# Redesigning a minibinder against the GntR-family regulator YhcF

The binder covered a patch of YhcF, a DNA-binding transcriptional regulator from Actinomycetota, where a helical face adjoins a pair of strands and their connecting turn. The patch mixed exposed hydrophobic side chains with several arginines, a histidine and an aspartate.

Target sequence: MLLRLDDRDTAPLHEKIAAGLRRALAAGDLGVGERLPSARELGSSLGVNMHTVLRAYAQLADEGLVSMRRGRGVTVLAAGPDRAELHHRIRALVDEARRLGIEHEELVVMIEEAR

Starting binder, 71 residues: SDDILIELLINVLELAEGMDIEEAKDIFYDKVEAMLQNEEGEGSEEDDRLFMEIFEDGFELVDRLEERRNQ

Computed backbone of the complex, before any changes:
Amino acid sequence: MLLRLDDRDTAPLHEKIAAGLRRALAAGDLGVGERLPSARELGSSLGVNMHTVLRAYAQLADEGLVSMRRGRGVTVLAAGPDRAELHHRIRALVDEARRLGIEHEELVVMIEEAR
Amino acid sequence: SDDILIELLINVLELAEGMDIEEAKDIFYDKVEAMLQNEEGEGSEEDDRLFMEIFEDGFELVDRLEERRNQ
């Protein structure tokens, strides 16, 4: 698994890592039931602190994309690819709103109204 | 398994008790990685579920502490 980080992006590093993993899940590069690298291994590969990787993994777990299990590491959940695609589209929407100068609170109102 | 959950909670509480936040974060994250890689024992399916809940709570607490410090 290969991730690339943009040093000029001001987003928190763990968010950049989560976004890359989300894209890999959505693209099918990480299969259901597949075990992700240990946080130590991925951290070494990316040149980042493994704590940052663990935060990214925890974020993906909170989103229902992976499970974090004692002794089993971090693995892709059955619903993970579909949820990863949804989260990817949400991130793209948030980025577009920022480019248009739409404040976060205004975006939330726009989403509520689109129901 | 209860001993592991209690240990994780104690580590998170140490983050809240005025220890150097970066040092406490190091301890918490090192423990999480060790448990994921089964360096501290075996668990059941129910233990795994409880383990994940504590991890999520601990990560959330760390994030809140960092937000308070940066504000």
């Amino acid at each position: 698994m290969l991730l690339r980080l943009d040093d000029r992006d001001t987003a928190p590093l763990h968010e950049k890592i989560a976004a890359g993993l989300r894209r890999a899940l959505a693209a099918g590069d990480l299969g259901v039931g597949e075990r992700l690298p240990s946080a130590r291994e991925l951290g070494s590969s990316l040149g980042v602190n493994m704590h940052t990787v663990l935060r990214a993994y925890a974020q993906l777990a909170d989103e229902g994309l992976v499970s974090m299990r004692r002794g089993r590491g971090v693995t892709v959940l059955a619903a993970g690819p579909d949820r990863a695609e949804l989260h990817h589209r949400i991130r793209a929407l948030v980025d577009e709103a920022r480019r248009l100068g739409i404040e976060h609170e205004e975006l939330v109102v726009m989403i509520e109204e689109a129901r | 398994s209860d001993d592991i959950l209690i240990e994780l909670l104690i580590n998170v509480l140490e983050l809240a008790e005025g220890m150097d936040i970066e040092e406490a974060k190091d301890i918490f994250y090192d423990k999480v990685e060790a448990m994921l890689q089964n360096e501290e024992g075996e668990g059941s399916e129910e233990d795994d579920r409880l383990f994940m809940e504590i991890f999520e709570d601990g990560f959330e607490l760390v994030d809140r502490l960092e937000e308070r410090r940066n504000q």

The binder's second helix lay across target Met50, His51 and Leu54 and reached the turn at Arg70 and Gly71, where a binder loop also made contact. Its third helix met target Arg55, Ala58, Asp62 and Met68. All structures and binding outcomes here were computed, and none was measured at the bench. Each round edited the best design so far, called the baseline.

## Round 1: N38D, E40A, E42A and E56R

Together, N38D, E40A, E42A and E56R appeared to boost predicted binding, and the variant became the baseline. In the third helix, binder Glu56 had sat near the like charge of target Asp62, whereas Arg56 packed against it and formed a salt bridge. In the binder loop, Asp38 loosened its contact with target Gly71, Ala42 lost a backbone hydrogen bond to target Arg70, and position 40 made no lasting contact either way. Turning repulsion into attraction was the likeliest benefit, though it was not isolated.

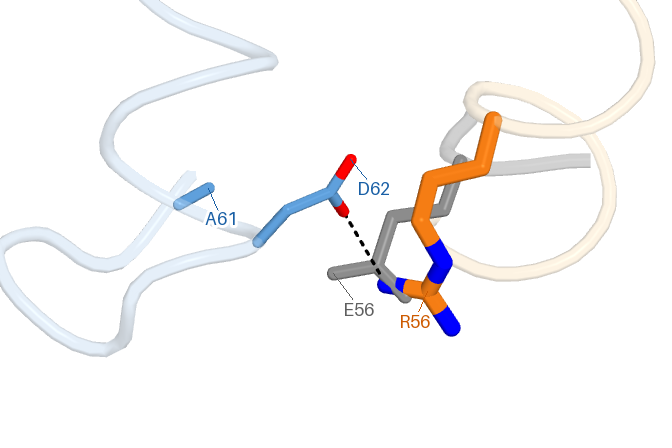
E56R beside target Ala61 and Asp62, with the old side chain in gray, the new one in orange and target residues in blue. Only one of the repeated predictions is pictured each time, with dashes for its possible hydrogen bonds; the text counts only contacts that most of the models share.

## Round 2: D30E and Q37N

With D30E and Q37N swapped into the second helix, the binder was predicted to bind much like the baseline, which was kept. The longer Glu30 rested against target Met50, which Asp30 had only grazed. The shorter Asn37 gave up a hydrogen bond to target Arg35 and packing on Ser38. These changes may have cancelled, or both may have been minor.

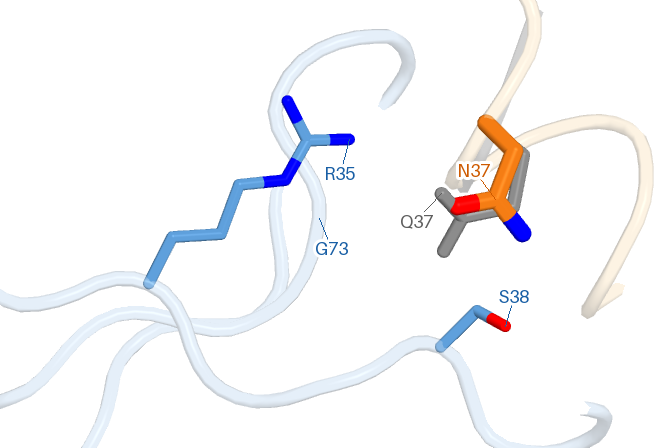
Q37N with target Arg35, Ser38 and Gly73.

## Round 3: E33I and F51R

E33I in the second helix and F51R in the third strongly disfavored modelled binding and were dropped. The variant could not be placed reliably, so only the old contacts offered clues. Binder Glu33 had hydrogen-bonded to the backbone of target Ala39 and Arg40, which an isoleucine side chain cannot do. Binder Phe51 had lightly brushed target Met68 and Arg70, and an arginine there might have been repelled. Either edit could have been responsible.

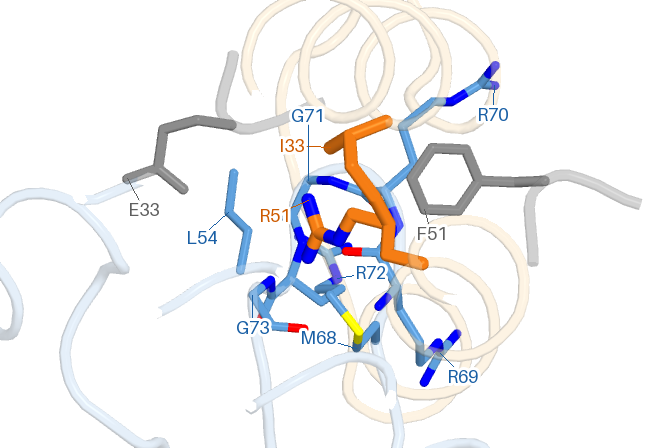
E33I and F51R laid onto the earlier design's pose, with target Leu54 and Met68 through Gly73.

## Round 4: E33Y and E39T

Where E33Y and E39T were made, predicted affinity fell, and neither was kept. Again the pose was uncertain. Binder Glu39, in the loop, had only skimmed target Arg35 and Gly71, so suspicion fell on Glu33. Tyrosine can hydrogen-bond, but its bulky, neutral ring was probably a poor substitute for a carboxylate against the target backbone.

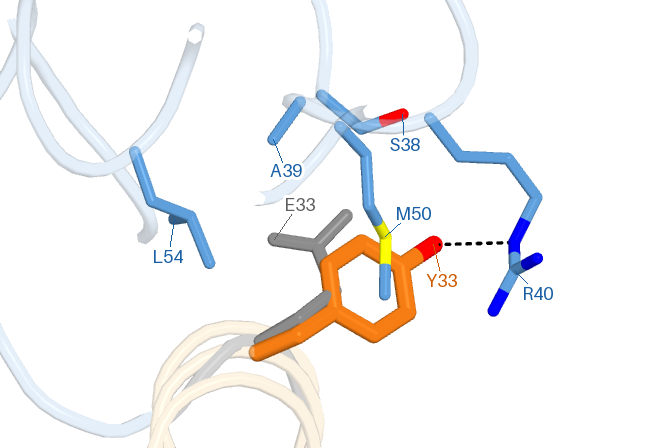
E33Y with target Ser38, Ala39, Arg40, Met50 and Leu54.

## Round 5: M35Q, G43D, F55L and D63W

The variant carrying M35Q, G43D, F55L and D63W was a far weaker binder in the prediction, had no dependable pose and was discarded. Binder Met35 had packed against target Arg70, Phe55 against target Ala58 and Met68, and Asp63 had paired with target Arg55. Gly43, in the binder loop, had been peripheral. The edits put hydrophobic packing at risk and removed a salt-bridging charge all at once, so blame could not be assigned.

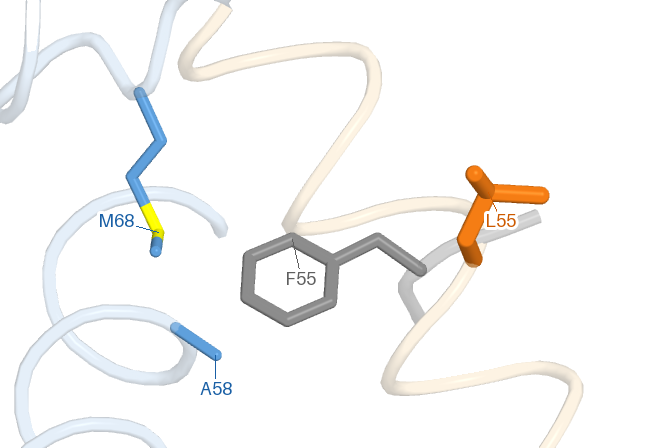
F55L laid onto the earlier design's pose, with target Ala58 and Met68.

## Round 6: E39P and G41F

The variant with E39P and G41F in the loop was predicted to bind more avidly than the baseline, and replaced it. Neither new side chain made much contact: Pro39 grazed target Gly71, and Phe41 lost the backbone hydrogen bond that Gly41 had made to target Arg70. Elsewhere, binder Asp48 gained a salt bridge to Arg70, while Leu36 stopped packing on target Gly73. Adding proline and removing glycine may have stiffened the loop, an indirect explanation at best.

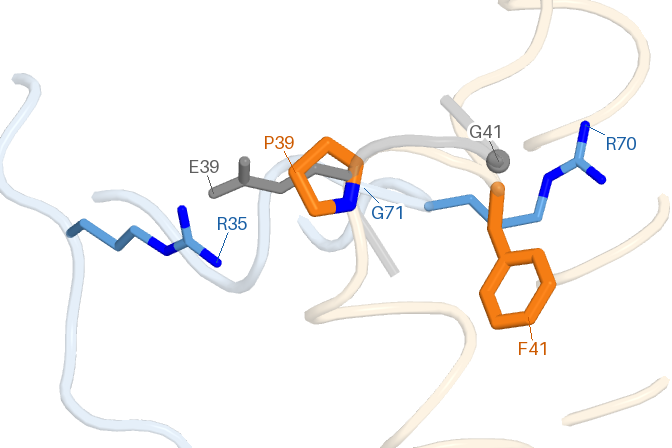
E39P and G41F with target Arg35, Arg70 and Gly71.

## Round 7: M35Q and D48Y

M35Q with D48Y appeared to compromise predicted binding severely, and the baseline stood. No trustworthy pose emerged. Binder Asp48, in the third helix, had packed on target Arg69 and paired with Arg70, and tyrosine removed that charge. Glutamine put a polar amide where Met35 had lain along Arg70. M35Q had now featured in two large losses, though never alone.

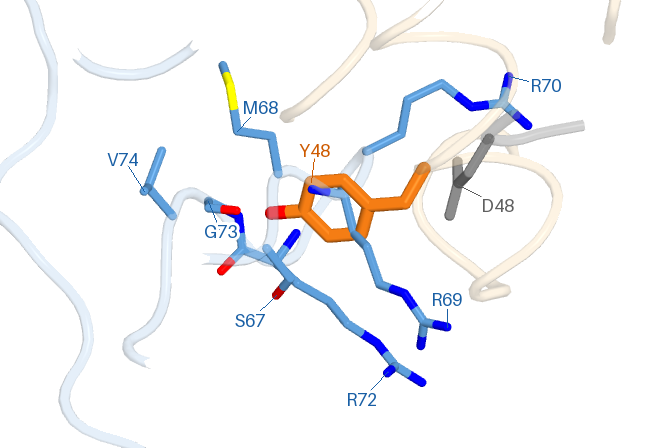
D48Y laid onto the earlier design's pose, with target Ser67, Met68, Arg69, Arg70, Arg72, Gly73 and Val74.

## Round 8: M35Y and F51L

Swapping in M35Y and F51L left the binder about level with the baseline in the model, so neither was adopted. Tyr35 lost the packing on target Arg70 but kept the main-chain hydrogen bond to Gly71, and Leu51 packed on Arg70 as Phe51 had. Binder Phe41 and Asp47 picked up contacts with Arg70, while Phe55 lost target Met68. Methionine was evidently dispensable at position 35, and a smaller hydrophobe seemed adequate at 51.

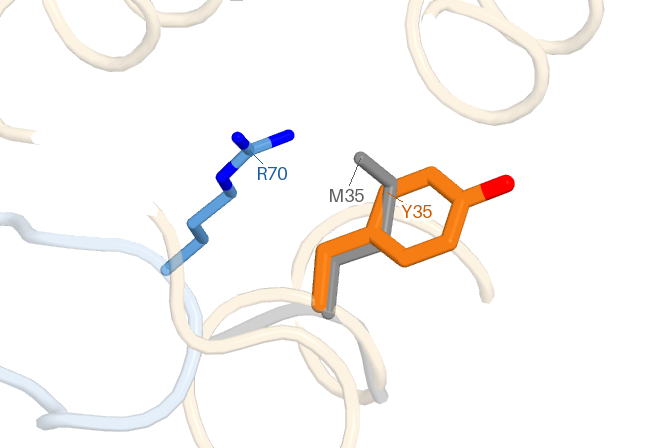
M35Y beside target Arg70.

## Round 9: Y29G, E33L, L36A and D47Q

Y29G, E33L, L36A and D47Q together weighed heavily against predicted binding, left the pose unresolved and were rejected. Binder Tyr29 had covered target His51 and Leu54, and glycine offered no side chain and little helix stability. Leu33 could not reproduce the hydrogen bonds of Glu33. Binder Leu36 had packed on target Met68 and Arg69, which alanine would struggle to reach, and Gln47 lacked the charge that had paired Asp47 with target Arg70. Any of these could have contributed.

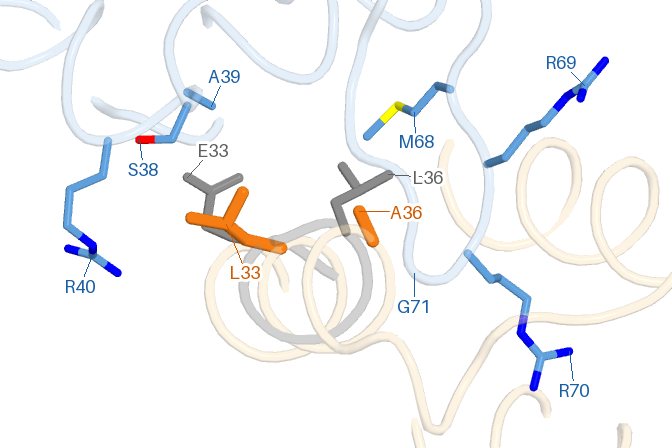
L36A and E33L with target Ser38, Ala39, Arg40 and Met68 through Gly71.

## Round 10: D30E and F59I

With D30E and F59I, computed affinity climbed sharply, giving a new baseline. Glu30 kept the salt bridge that Asp30 had by then formed with target Arg40, and added packing on Met50. In the third helix, Phe59 had touched target Leu54, Arg55 and Ala58, whereas Ile59 touched only Arg55. Binder Leu36 regained target Gly73 and Arg56 packed on target Asp62, while Glu33 lost target Ser38. The smaller residue at 59 may have let the helices seat better, but the contacts did not explain so large a gain.

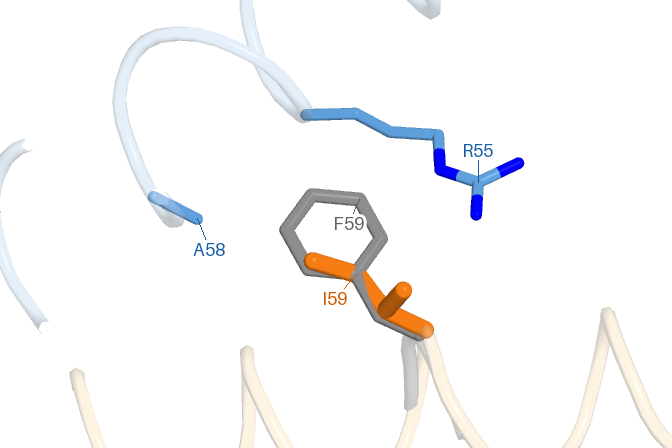
F59I with target Arg55 and Ala58, the old binder laid onto the new pose.

## Round 11: E30D and M52V

As a variant of the baseline, E30D with M52V was an equally effective binder by prediction and was not carried forward. Asp30 held target Arg40 but lost Met50, and Val52, in the third helix, scarcely reached target Met68, where Met52 had packed. Binder Leu5 and Leu36 also lost contact with target Arg70 and Arg69, respectively. Either acid seemed to serve at 30, pointing indirectly to F59I for the previous gain.

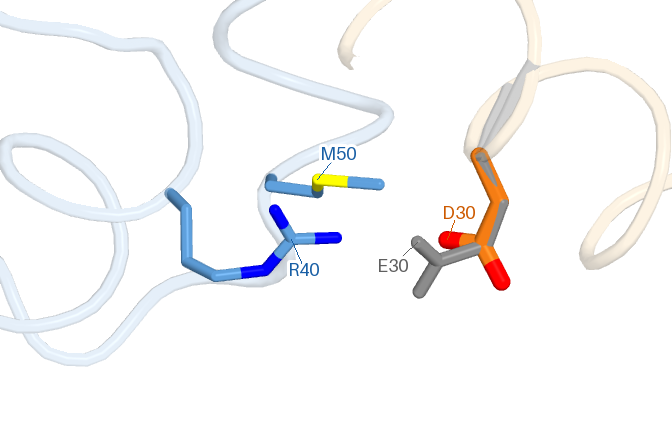
E30D with target Arg40 and Met50.

## Round 12: F41A and R49I

The variant with F41A and R49I was expected to bind about as well as the baseline, which stayed. Binder residue 41 again had its backbone hydrogen bond to target Arg70, and alanine made it just as phenylalanine did. Position 49, in the third helix, had no persistent target contact before or after. The ring at 41 therefore seemed unnecessary.

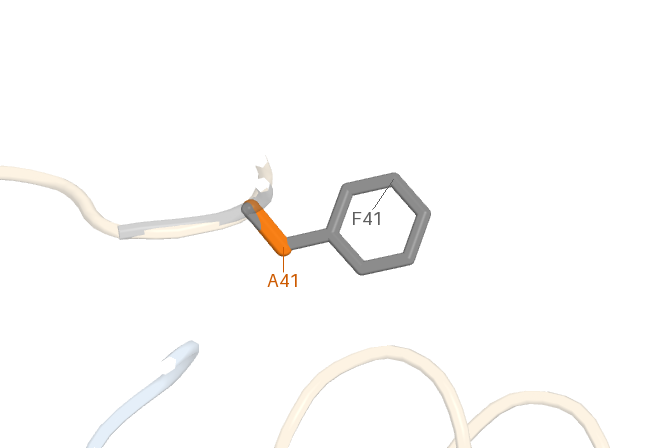
F41A, with no target residue close enough to be drawn.

## Round 13: F41L and R49V

F41L and R49V appeared neutral for predicted binding and were set aside. Leu41 kept the backbone bond to target Arg70, and Val49 made no lasting contact. Binder Asp48 lost its salt bridge to Arg70 without evident cost, suggesting that this pairing alone did not explain round 7.

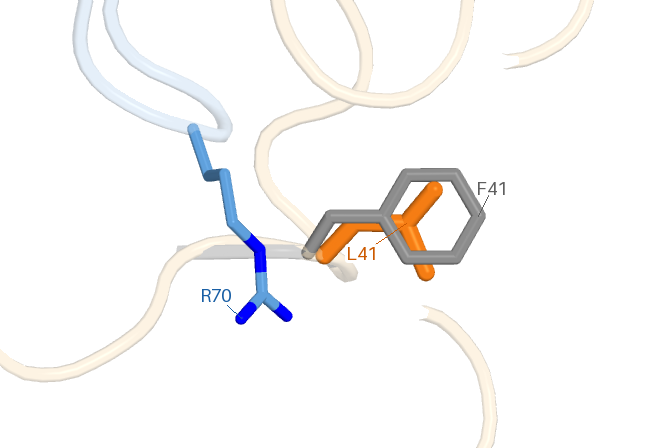
F41L beside target Arg70.

## Round 14: A24G and D26E

With A24G and D26E in the second helix, the design was a stronger predicted binder and became the baseline. Position 24 had no stable target contact as either residue, and Glu26 only brushed target His51, as Asp26 had. The contacts did not account for the improvement.

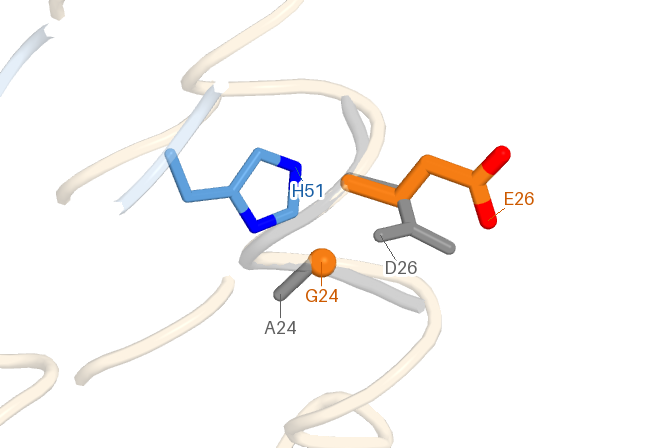
D26E and A24G with target His51.

## Round 15: D2N and E26D

D2N and E26D had a neutral influence on modelled binding, leaving the baseline unchanged. Position 2, in the first helix, made no steady contact either way, and Asp26 stayed at the fringe of target His51. Reversing D26E at no clear cost hinted that it had not driven the preceding gain by itself.

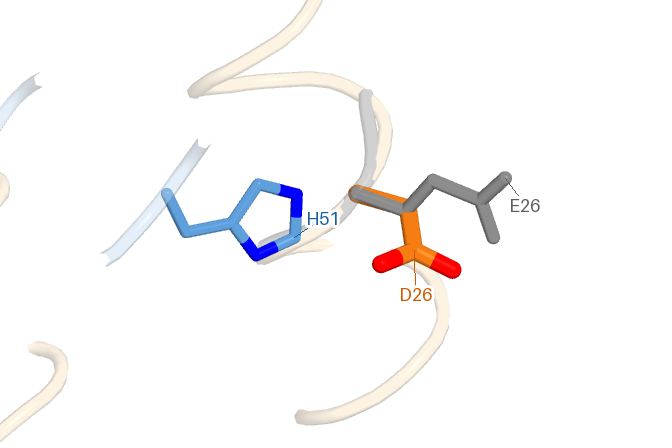
E26D beside target His51.

## Round 16: V32I and Q37N

Where V32I and Q37N were made in the second helix, predicted affinity was preserved, and the baseline was retained. Ile32 packed on target Leu54 as Val32 had. Asn37 lost the packing on target Ser38 but this time kept the hydrogen bond to Arg35. Both sites appeared to accept conservative changes.

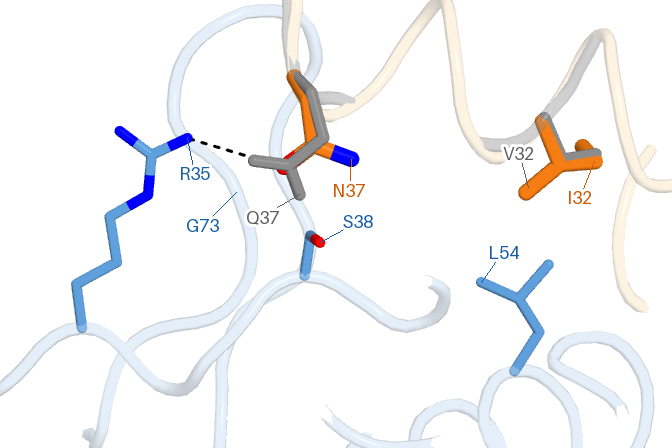
Q37N and V32I with target Arg35, Ser38, Leu54 and Gly73.

## The final design and what the target favors

The best design came from round 14 and carried A24G, D26E, D30E, N38D, E39P, E40A, G41F, E42A, E56R and F59I. It was predicted to bind far better than the start, with a confidently modelled interface.

Final sequence: SDDILIELLINVLELAEGMDIEEGKEIFYEKVEAMLQDPAFAGSEEDDRLFMEIFRDGIELVDRLEERRNQ

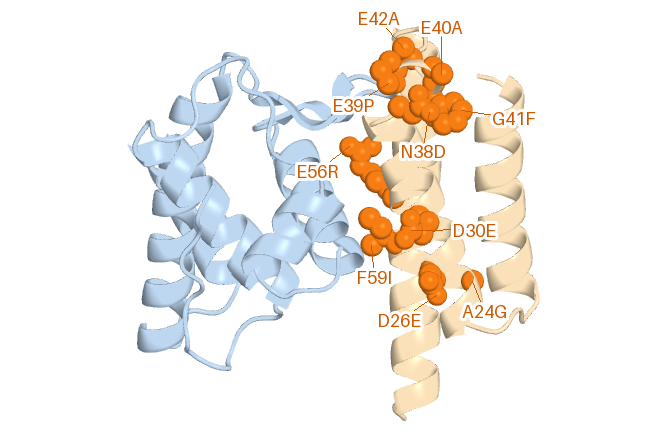
The final complex, with the target in pale blue, the binder in pale orange and side chains that differ from the start as orange spheres.

The predictions favored keeping binder Glu33 against the backbone of target Ala39 and Arg40, and the main chain of binder residues 35 and 36 bonded to target Gly71 through Gly73. Around these, the favored designs had hydrophobic side chains: Tyr29 and valine or isoleucine at 32 on target Leu54, Leu36 and Phe55 on target Met68, and phenylalanine or leucine at 51 on target Arg70. Isoleucine looked preferable to phenylalanine at 59.

Charge was best matched locally, with binder Arg56 facing target Asp62, Asp63 facing target Arg55, and acids at 30, 47 and 48 near target Arg40 and Arg70. Binder positions 41 and 49 tolerated varied side chains. The predictions argued against replacing Glu33 with a hydrophobic or aromatic residue, against glutamine at 35, arginine at 51 or tyrosine at 48, and against stripping several packing residues at once, although each warning rested on combined edits.